# Tuning a minibinder against a GNAT acetyltransferase

The starting design is a 72-residue helical minibinder that the modelling cannot place reliably on its target, an acetyltransferase (GNAT) domain-containing protein from Bacillaceae. However plausible they look, all structures and binding effects here are computed, not measured.

Target sequence, possibly one domain of the protein: MKTTTEVNFTKVTEQQQGAAKDIILEGFKEYFGFIDHTMNPDLNNIYRHYNMNGNAFYVGEIEDWIICTGAITKESESTARIERMSVKKEYRRQGIAQKMLFHLEKQAGKMGYSKIVMETNKEWPSAINLYNTNGYTPFKRDSQRIHMLKEL

Starting binder: GPFTAAKRKFADMLRRDTREALEEDPGSEDLRALYDLLERTLAESSAALFAQLGQFAHTPDLMRMMSSLRIL

A model of the two together, with the target as the first chain:
């Protein structure tokens, strides 16, 4: 079904961090087929971890439902890293990741960053295409990852 | 316990990432220790690996490697 879904992007609250963690771990389980909590220590307290200097964690909401995540971490004084991008399975392929990406770029600029870096798995062409079509360009390739950047 | 296919896929991915990070920073004691753990536990059991990964929870390289897994 084609829809113009209204998604509200807000900083994660302490009360929301459990739901945000669940979305990310559902995607991880889809890819690997299992979960082990030692693999993602930042998810043990999203609120505290991403409330640290230069970081921020955002959720996207439809009504009362959290359906996507995205985070900014400080790479340097001028460079932000985008990470923890995730969209609930039933909401994928509807432009929600692009809307979250726009939100993160806007927030990174307001936080004083002038450049965004990120990396993604080479096996995920939909993620690569999202970043390519939004002005990100590759600058380094590893055996499993592609590293991309965008000047703000 | 023994490595399932899923856990081996994860461990192989992490070993590869760690080797490449170590190539860029060959003097890193933390990356060397993580690489040695992965090499050893892939020959032993997944339980040995996951029991010890917590030692590296503060390591920025491990956190970056794990946080870059995106489901969009």
């Amino acid at each position: 079904m084609k829809t113009t879904t209204e998604v509200n992007f807000t900083k994660v609250t302490e009360q929301q961090q459990g739901a945000a963690k669940d979305i990310i771990l559902e995607g991880f389980k889809e890819y690997f087929g299992f979960i082990d909590h030692t693999m993602n220590p930042d998810l043990n307290n999203i609120y505290r971890h991403y409330n640290m200097n230069g970081n921020a964690f955002y959720v996207g909401e439809i009504e009362d439902w959290i359906i996507c995540t995205g985070a900014i971490t400080k790479e340097s004084e001028s460079t932000a890293r985008i990470e923890r991008m995730s969209v609930k399975k039933e909401y994928r392929r509807q432009g929600i990741a692009q809307k979250m990406l726009f939100h993160l770029e806007k927030q990174a600029g307001k936080m004083g960053y002038s450049k965004i870096v990120m990396e993604t798995n080479k096996e995920w062409p939909s993620a690569i295409n999202l970043y390519n079509t939004n002005g990100y360009t590759p600058f380094k390739r590893d055996s499993q990852r592609i590293h991309m950047l965008k000047e703000l | 316990g023994p490595f399932t296919a899923a856990k081996r896929k994860f461990a192989d991915m992490l070993r590869r990432d760690t080797r490449e990070a170590l190539e860029e920073d060959p003097g890193s004691e933390d990356l060397r220790a993580l690489y040695d753990l992965l090499e050893r536990t892939l020959a032993e059991s997944s339980a040995a690996l996951f029991a010890q990964l917590g030692q590296f929870a503060h390591t920025p390289d491990l956190m970056r490697m794990m946080s870059s897994l995106r489901i969009l």

All mutations are in the binder, and target residues are always identified as such.

## 1. E20->V/L72->P

E20->V/L72->P ranks worse than the starting design. It removes a charge from helix 1 and puts a rigid proline at the end of the C-terminal tail. Neither design has a dependable pose, so contacts cannot explain the result.

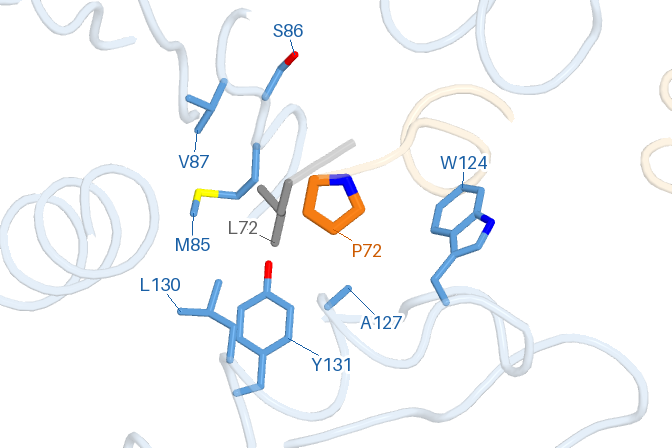
L72->P near target M85, S86 and A127, with the old side chain gray, the new one orange and target residues blue. These views use one predicted model apiece and draw its polar contacts as dashes; the text follows the consensus of the predictions, so the two can differ.

## 2. R64->V

With R64->V, predicted affinity decreases. Helix 4 trades a long, positive side chain for a short, branched one that generally suits helices less well. The placement remains uncertain, leaving the cause open, and the starting design stays.

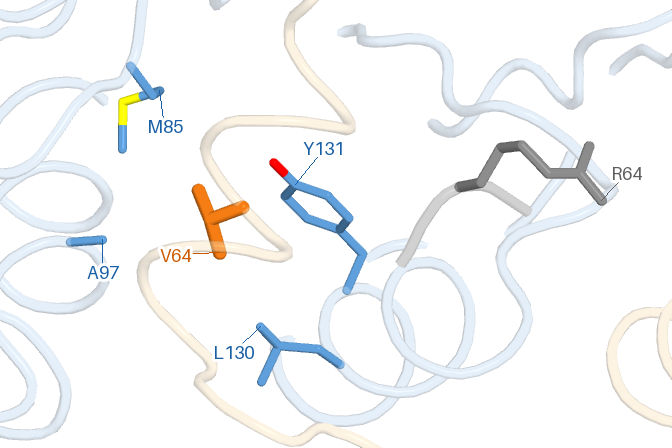
R64->V near target M85, A97, L130 and Y131, with the old binder laid onto the new pose.

## 3. L53->A

L53->A leaves the ranking about the same. It trims a hydrophobic side chain in helix 3, but the binder still finds no settled position, and the mutation is not kept.

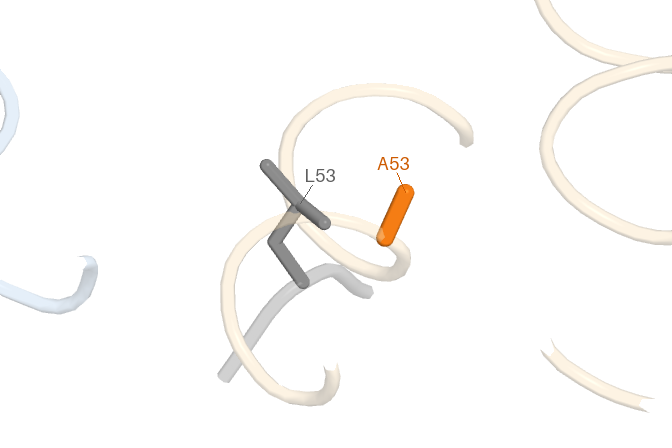
L53->A, with the old binder laid onto the new pose and no target residue close enough to draw.

## 4. A6->G

A6->G ranks far better and becomes the best design so far. The binder now has a well-defined pose, in which G6 of helix 1 just grazes target F32 and F34. Glycine usually destabilizes a helix, but removing the alanine methyl group may let this one settle closer to the aromatic rings. With no reliable earlier pose to compare, that remains an inference.

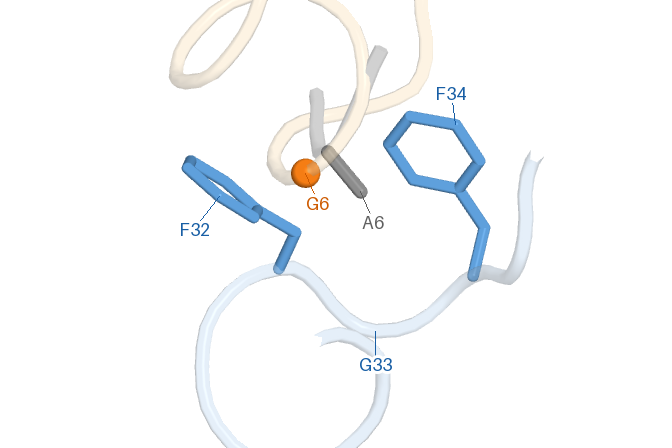
A6->G beside target F32, G33 and F34.

## 5. I71->F

Adding I71->F increases predicted affinity. In the tail, I71 rests against target G27, Y31 and W124, and its backbone hydrogen-bonds to that of target V87. F71 keeps this bond, adds a backbone bond to target M85, and lies against target G27, F28, Y31 and S86.

The ring probably fills this partly aromatic site more fully, outweighing losses elsewhere: binder R64 gives up a salt bridge to target E119, and binder R70 its contacts with target M118 and E119. The best design so far now carries A6->G/I71->F.

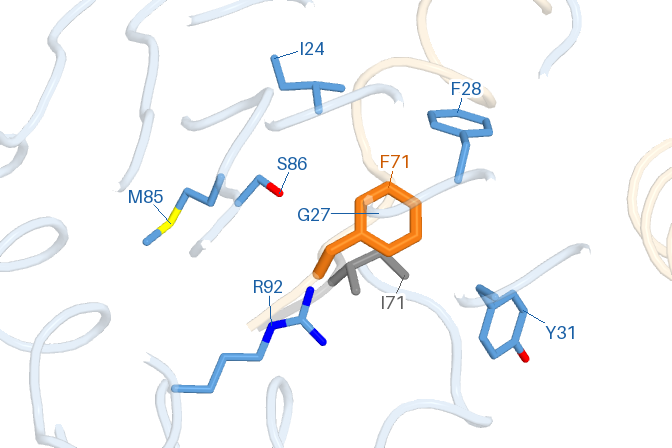
I71->F among target G27, F28, Y31, M85 and S86.

## 6. M13->V

M13->V is expected to give a weaker binder. From helix 1, M13 reaches target F32, whereas the shorter valine makes no lasting contact. Packing also disappears between binder D17 and target R145, and between binder M66 and target F28. Methionine's reach seems useful here.

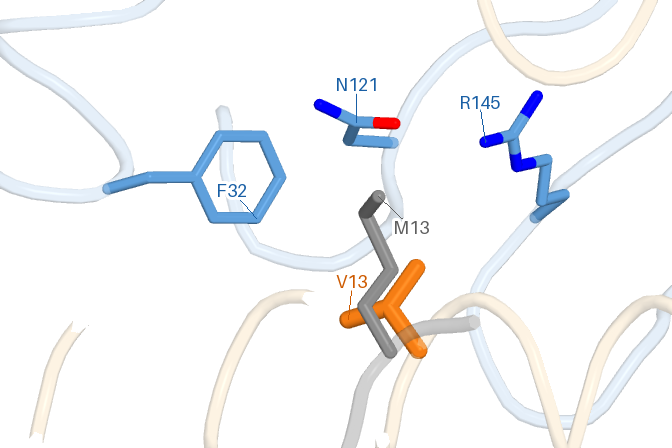
M13->V near target F32, N121 and R145.

## 7. F71->N

F71->N ranks far worse than the best design so far. The asparagine leaves the site at target G27, F28 and Y31, and hydrogen-bonds instead to the backbone of target I82, R84, M85 and E119. These new bonds apparently cannot replace the ring's packing, perhaps because a polar group must shed water to form them.

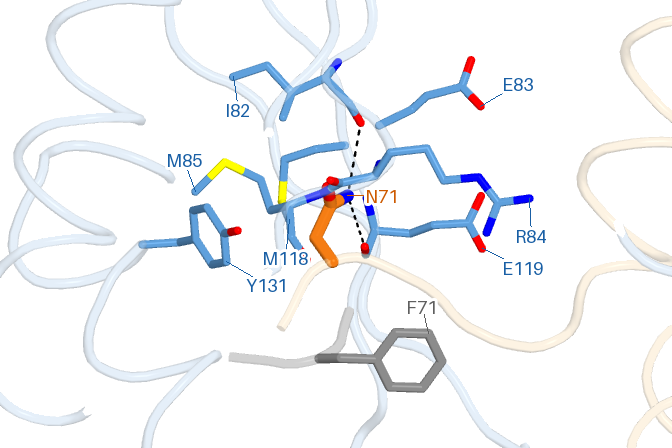
F71->N near target I82, R84, M85 and E119, with the old binder laid onto the new pose.

## 8. R64->D/F71->Y

Predicted affinity decreases sharply with R64->D/F71->Y. Beforehand, R64 forms a salt bridge with target E75 and F71 sits against target F28 and Y31; afterwards, the binder cannot be placed with confidence. A charge reversal and an added ring hydroxyl arrive together, so this trial alone cannot separate their effects.

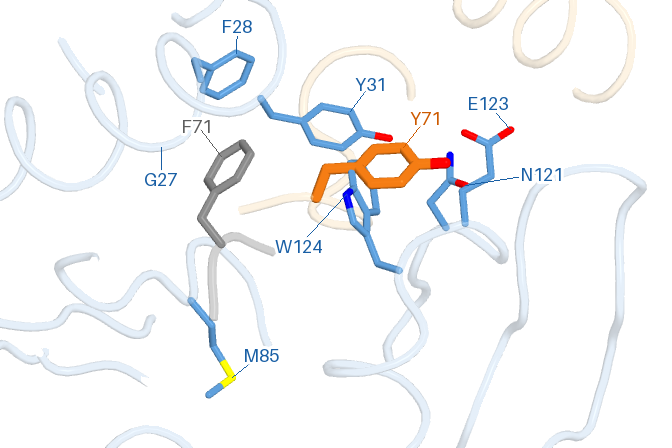
F71->Y near target G27, F28, Y31 and W124, with the variant laid onto the earlier design's pose.

## 9. L69->A/F71->N

The L69->A/F71->N variant is expected to be a much weaker binder. Tail residue L69 leans on target F28 and W124, while A69 touches target M85 and makes a backbone hydrogen bond to target T120. N71 retains the backbone bond to target V87 but loses target F28 and Y31. Since F71->N is already very costly alone, the alanine's share is unclear.

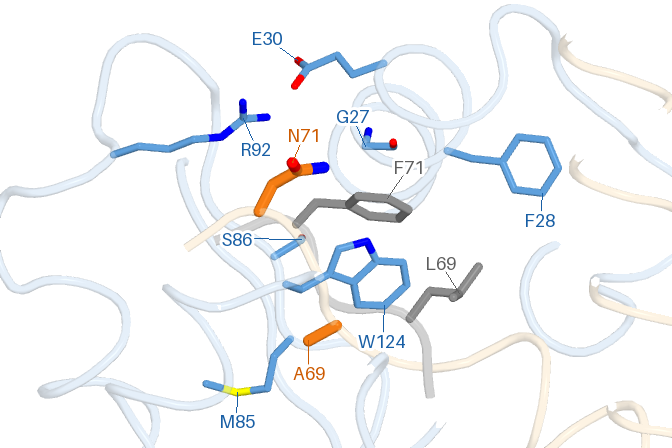
L69->A/F71->N near target G27, F28, M85, R92 and W124.

## 10. L62->V/S67->Y

L62->V/S67->Y, both in helix 4, ranks far worse. V62 loses the leucine's contact with target M39. S67 hydrogen-bonds to target E83 and pairs backbone to backbone with target R84, whereas the bulky Y67 lies against target D42 and R84 without those bonds. Either mutation, or both, could account for the drop.

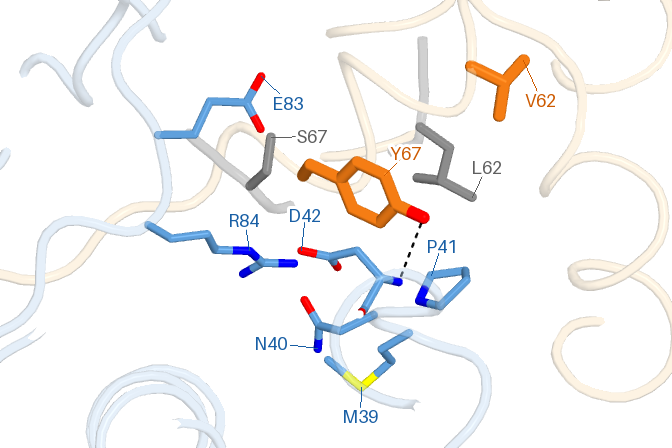
L62->V/S67->Y near target M39, D42, E83 and R84.

## 11. S67->E

S67->E brings a large decrease in predicted affinity. Glutamate still touches target E83 and R84 and bonds to the latter's backbone, but it places a negative charge beside target E83, where serine offers a hydrogen bond. Repulsion and added bulk are likely causes, so a small, neutral hydroxyl appears to suit this spot.

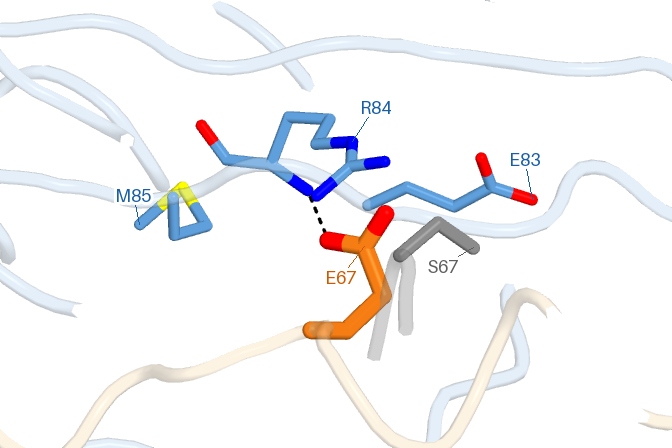
S67->E beside target E83, R84 and M85.

## 12. F71->V

The F71->V variant ranks worse. Valine touches target G27 and R92 but gives up target F28, Y31 and S86, along with the backbone bonds to target M85 and V87. Taken with isoleucine and asparagine, this suggests that smaller hydrophobic residues partly substitute for the ring, while a small polar one does so poorly.

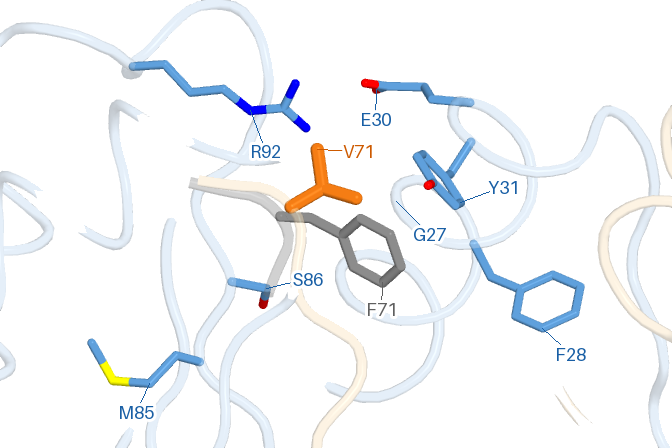
F71->V among target G27, F28, Y31 and R92.

## 13. R64->D

On its own, R64->D is expected to make a far weaker binder. Arginine bridges to target E75 and lies against target R81 and E119, despite sharing a positive charge with target R81. With aspartate the pose becomes unreliable, plausibly because those glutamates repel it. This mutation could explain trial 8 by itself, leaving the effect of tyrosine at position 71 unresolved.

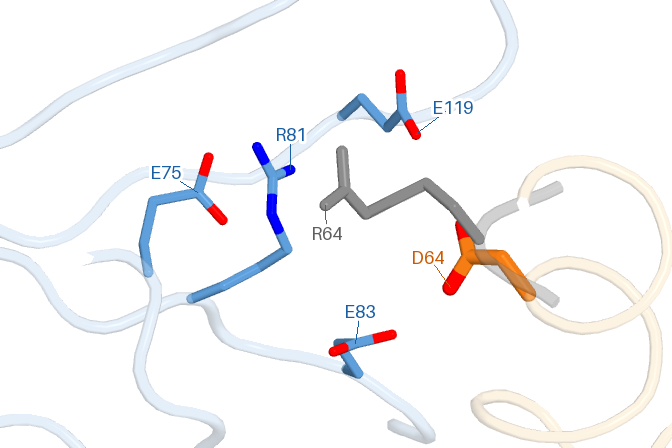
R64->D near target E75, R81, E83 and E119, with the variant laid onto the earlier design's pose.

## 14. M66->H

M66->H ranks far worse. From helix 4, M66 spans target F28, M39 and N40. Of these, histidine keeps only F28, though it gains a backbone hydrogen bond to target R84. The salt bridge from binder R64 to target E75 also goes. A flexible, nonpolar chain probably follows this surface better than a rigid, polar ring.

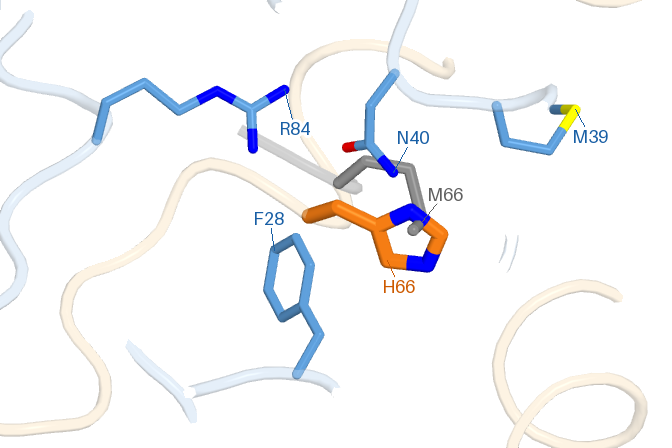
M66->H near target F28, M39, N40 and R84.

## 15. L69->M

With L69->M, predicted affinity decreases steeply. Methionine meets target F32 in place of leucine's partners, target F28 and W124. Nearby, binder S67 and R70 lose their hydrogen bonds to the backbone of target R84 and I82, respectively. Both side chains are hydrophobic, so leucine's branched shape may be what keeps this stretch aligned.

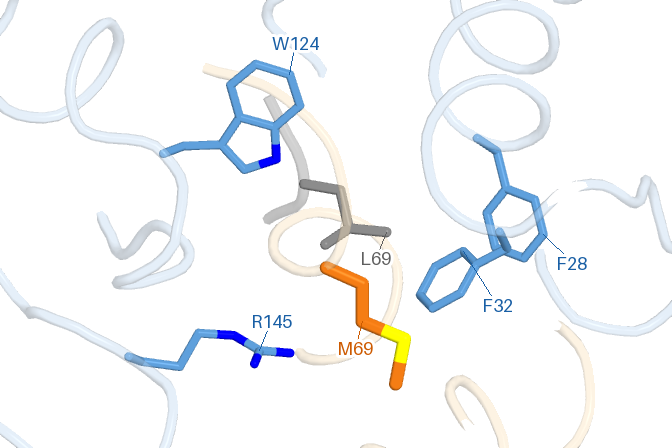
L69->M among target F28, F32, W124 and R145.

## 16. E24->D

E24->D ranks about level with the best design so far. Either acid in helix 1 forms a salt bridge with target K140 while sitting near the negative target D142. Length seems to matter little between the two, and E24 stays.

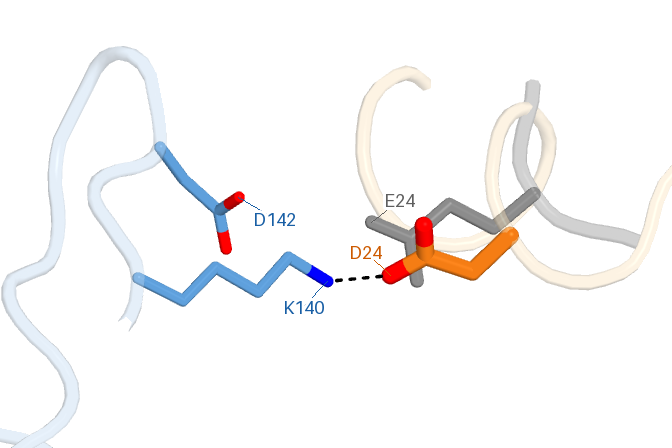
E24->D beside target K140 and D142.

## 17. F3->I/E20->D

F3->I/E20->D is expected to be a stronger binder, and both mutations are kept. Position 3, in the N-terminal loop, has no persistent target contact before or after. In helix 1, D20 behaves like E20, hydrogen-bonding to target S143 and resting against the like-charged target D142. Elsewhere, binder F50 loses contact with target D36. The contacts do not explain the gain, and neither mutation can be credited alone.

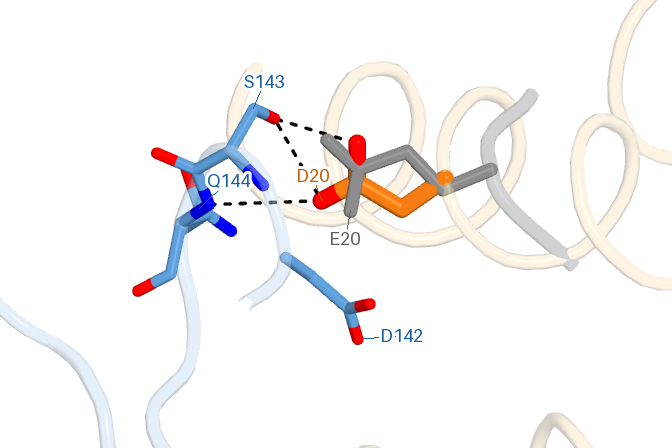
E20->D beside target D142, S143 and Q144.

## The resulting design

The best design overall carries F3->I/A6->G/E20->D/I71->F. It ranks far better than the start, and its interface is predicted with confidence.

Final binder: GPITAGKRKFADMLRRDTRDALEEDPGSEDLRALYDLLERTLAESSAALFAQLGQFAHTPDLMRMMSSLRFL

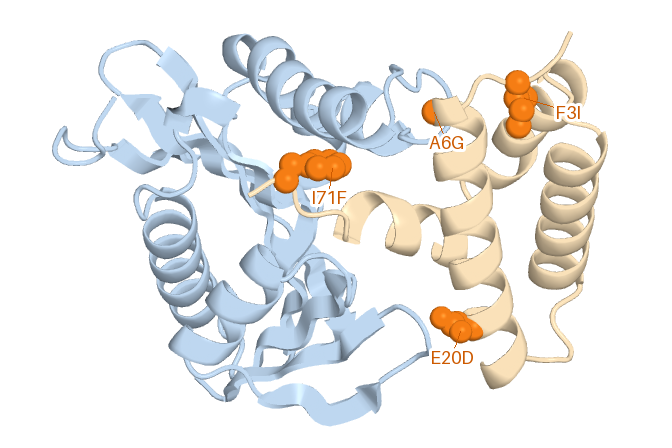
The whole final complex, with the target pale blue, the binder pale orange and side chains that differ from the start as orange spheres.

## What this target wants from a binder

The predictions favor well-fitted nonpolar side chains around target F28, supplied by helix 4 and the tail: methionine at binder position 66, leucine at 69 and phenylalanine at 71. Backbone hydrogen bonds tie binder S67 and F71 to the target strand holding R84, M85 and V87. Near the target's acidic E75, E83 and E119, the preferred binder residues are a positive arginine at 64 and a small, hydrogen-bonding serine at 67.

On helix 1, the predictions favor glycine at 6 and a long methionine at 13, facing the target's aromatic patch around F32. Binder F10 also packs there, and binder D17 forms a salt bridge with target R145, though neither is varied. Either acid appears acceptable at 24, while aspartate at 20 is supported only together with isoleucine at 3.

The changes predicted to be worth avoiding are negative charge at binder positions 64 and 67, valine at 13, histidine at 66, and a smaller residue at 71, especially a polar one. Even a seemingly mild swap, leucine to methionine at 69, carries a large predicted cost.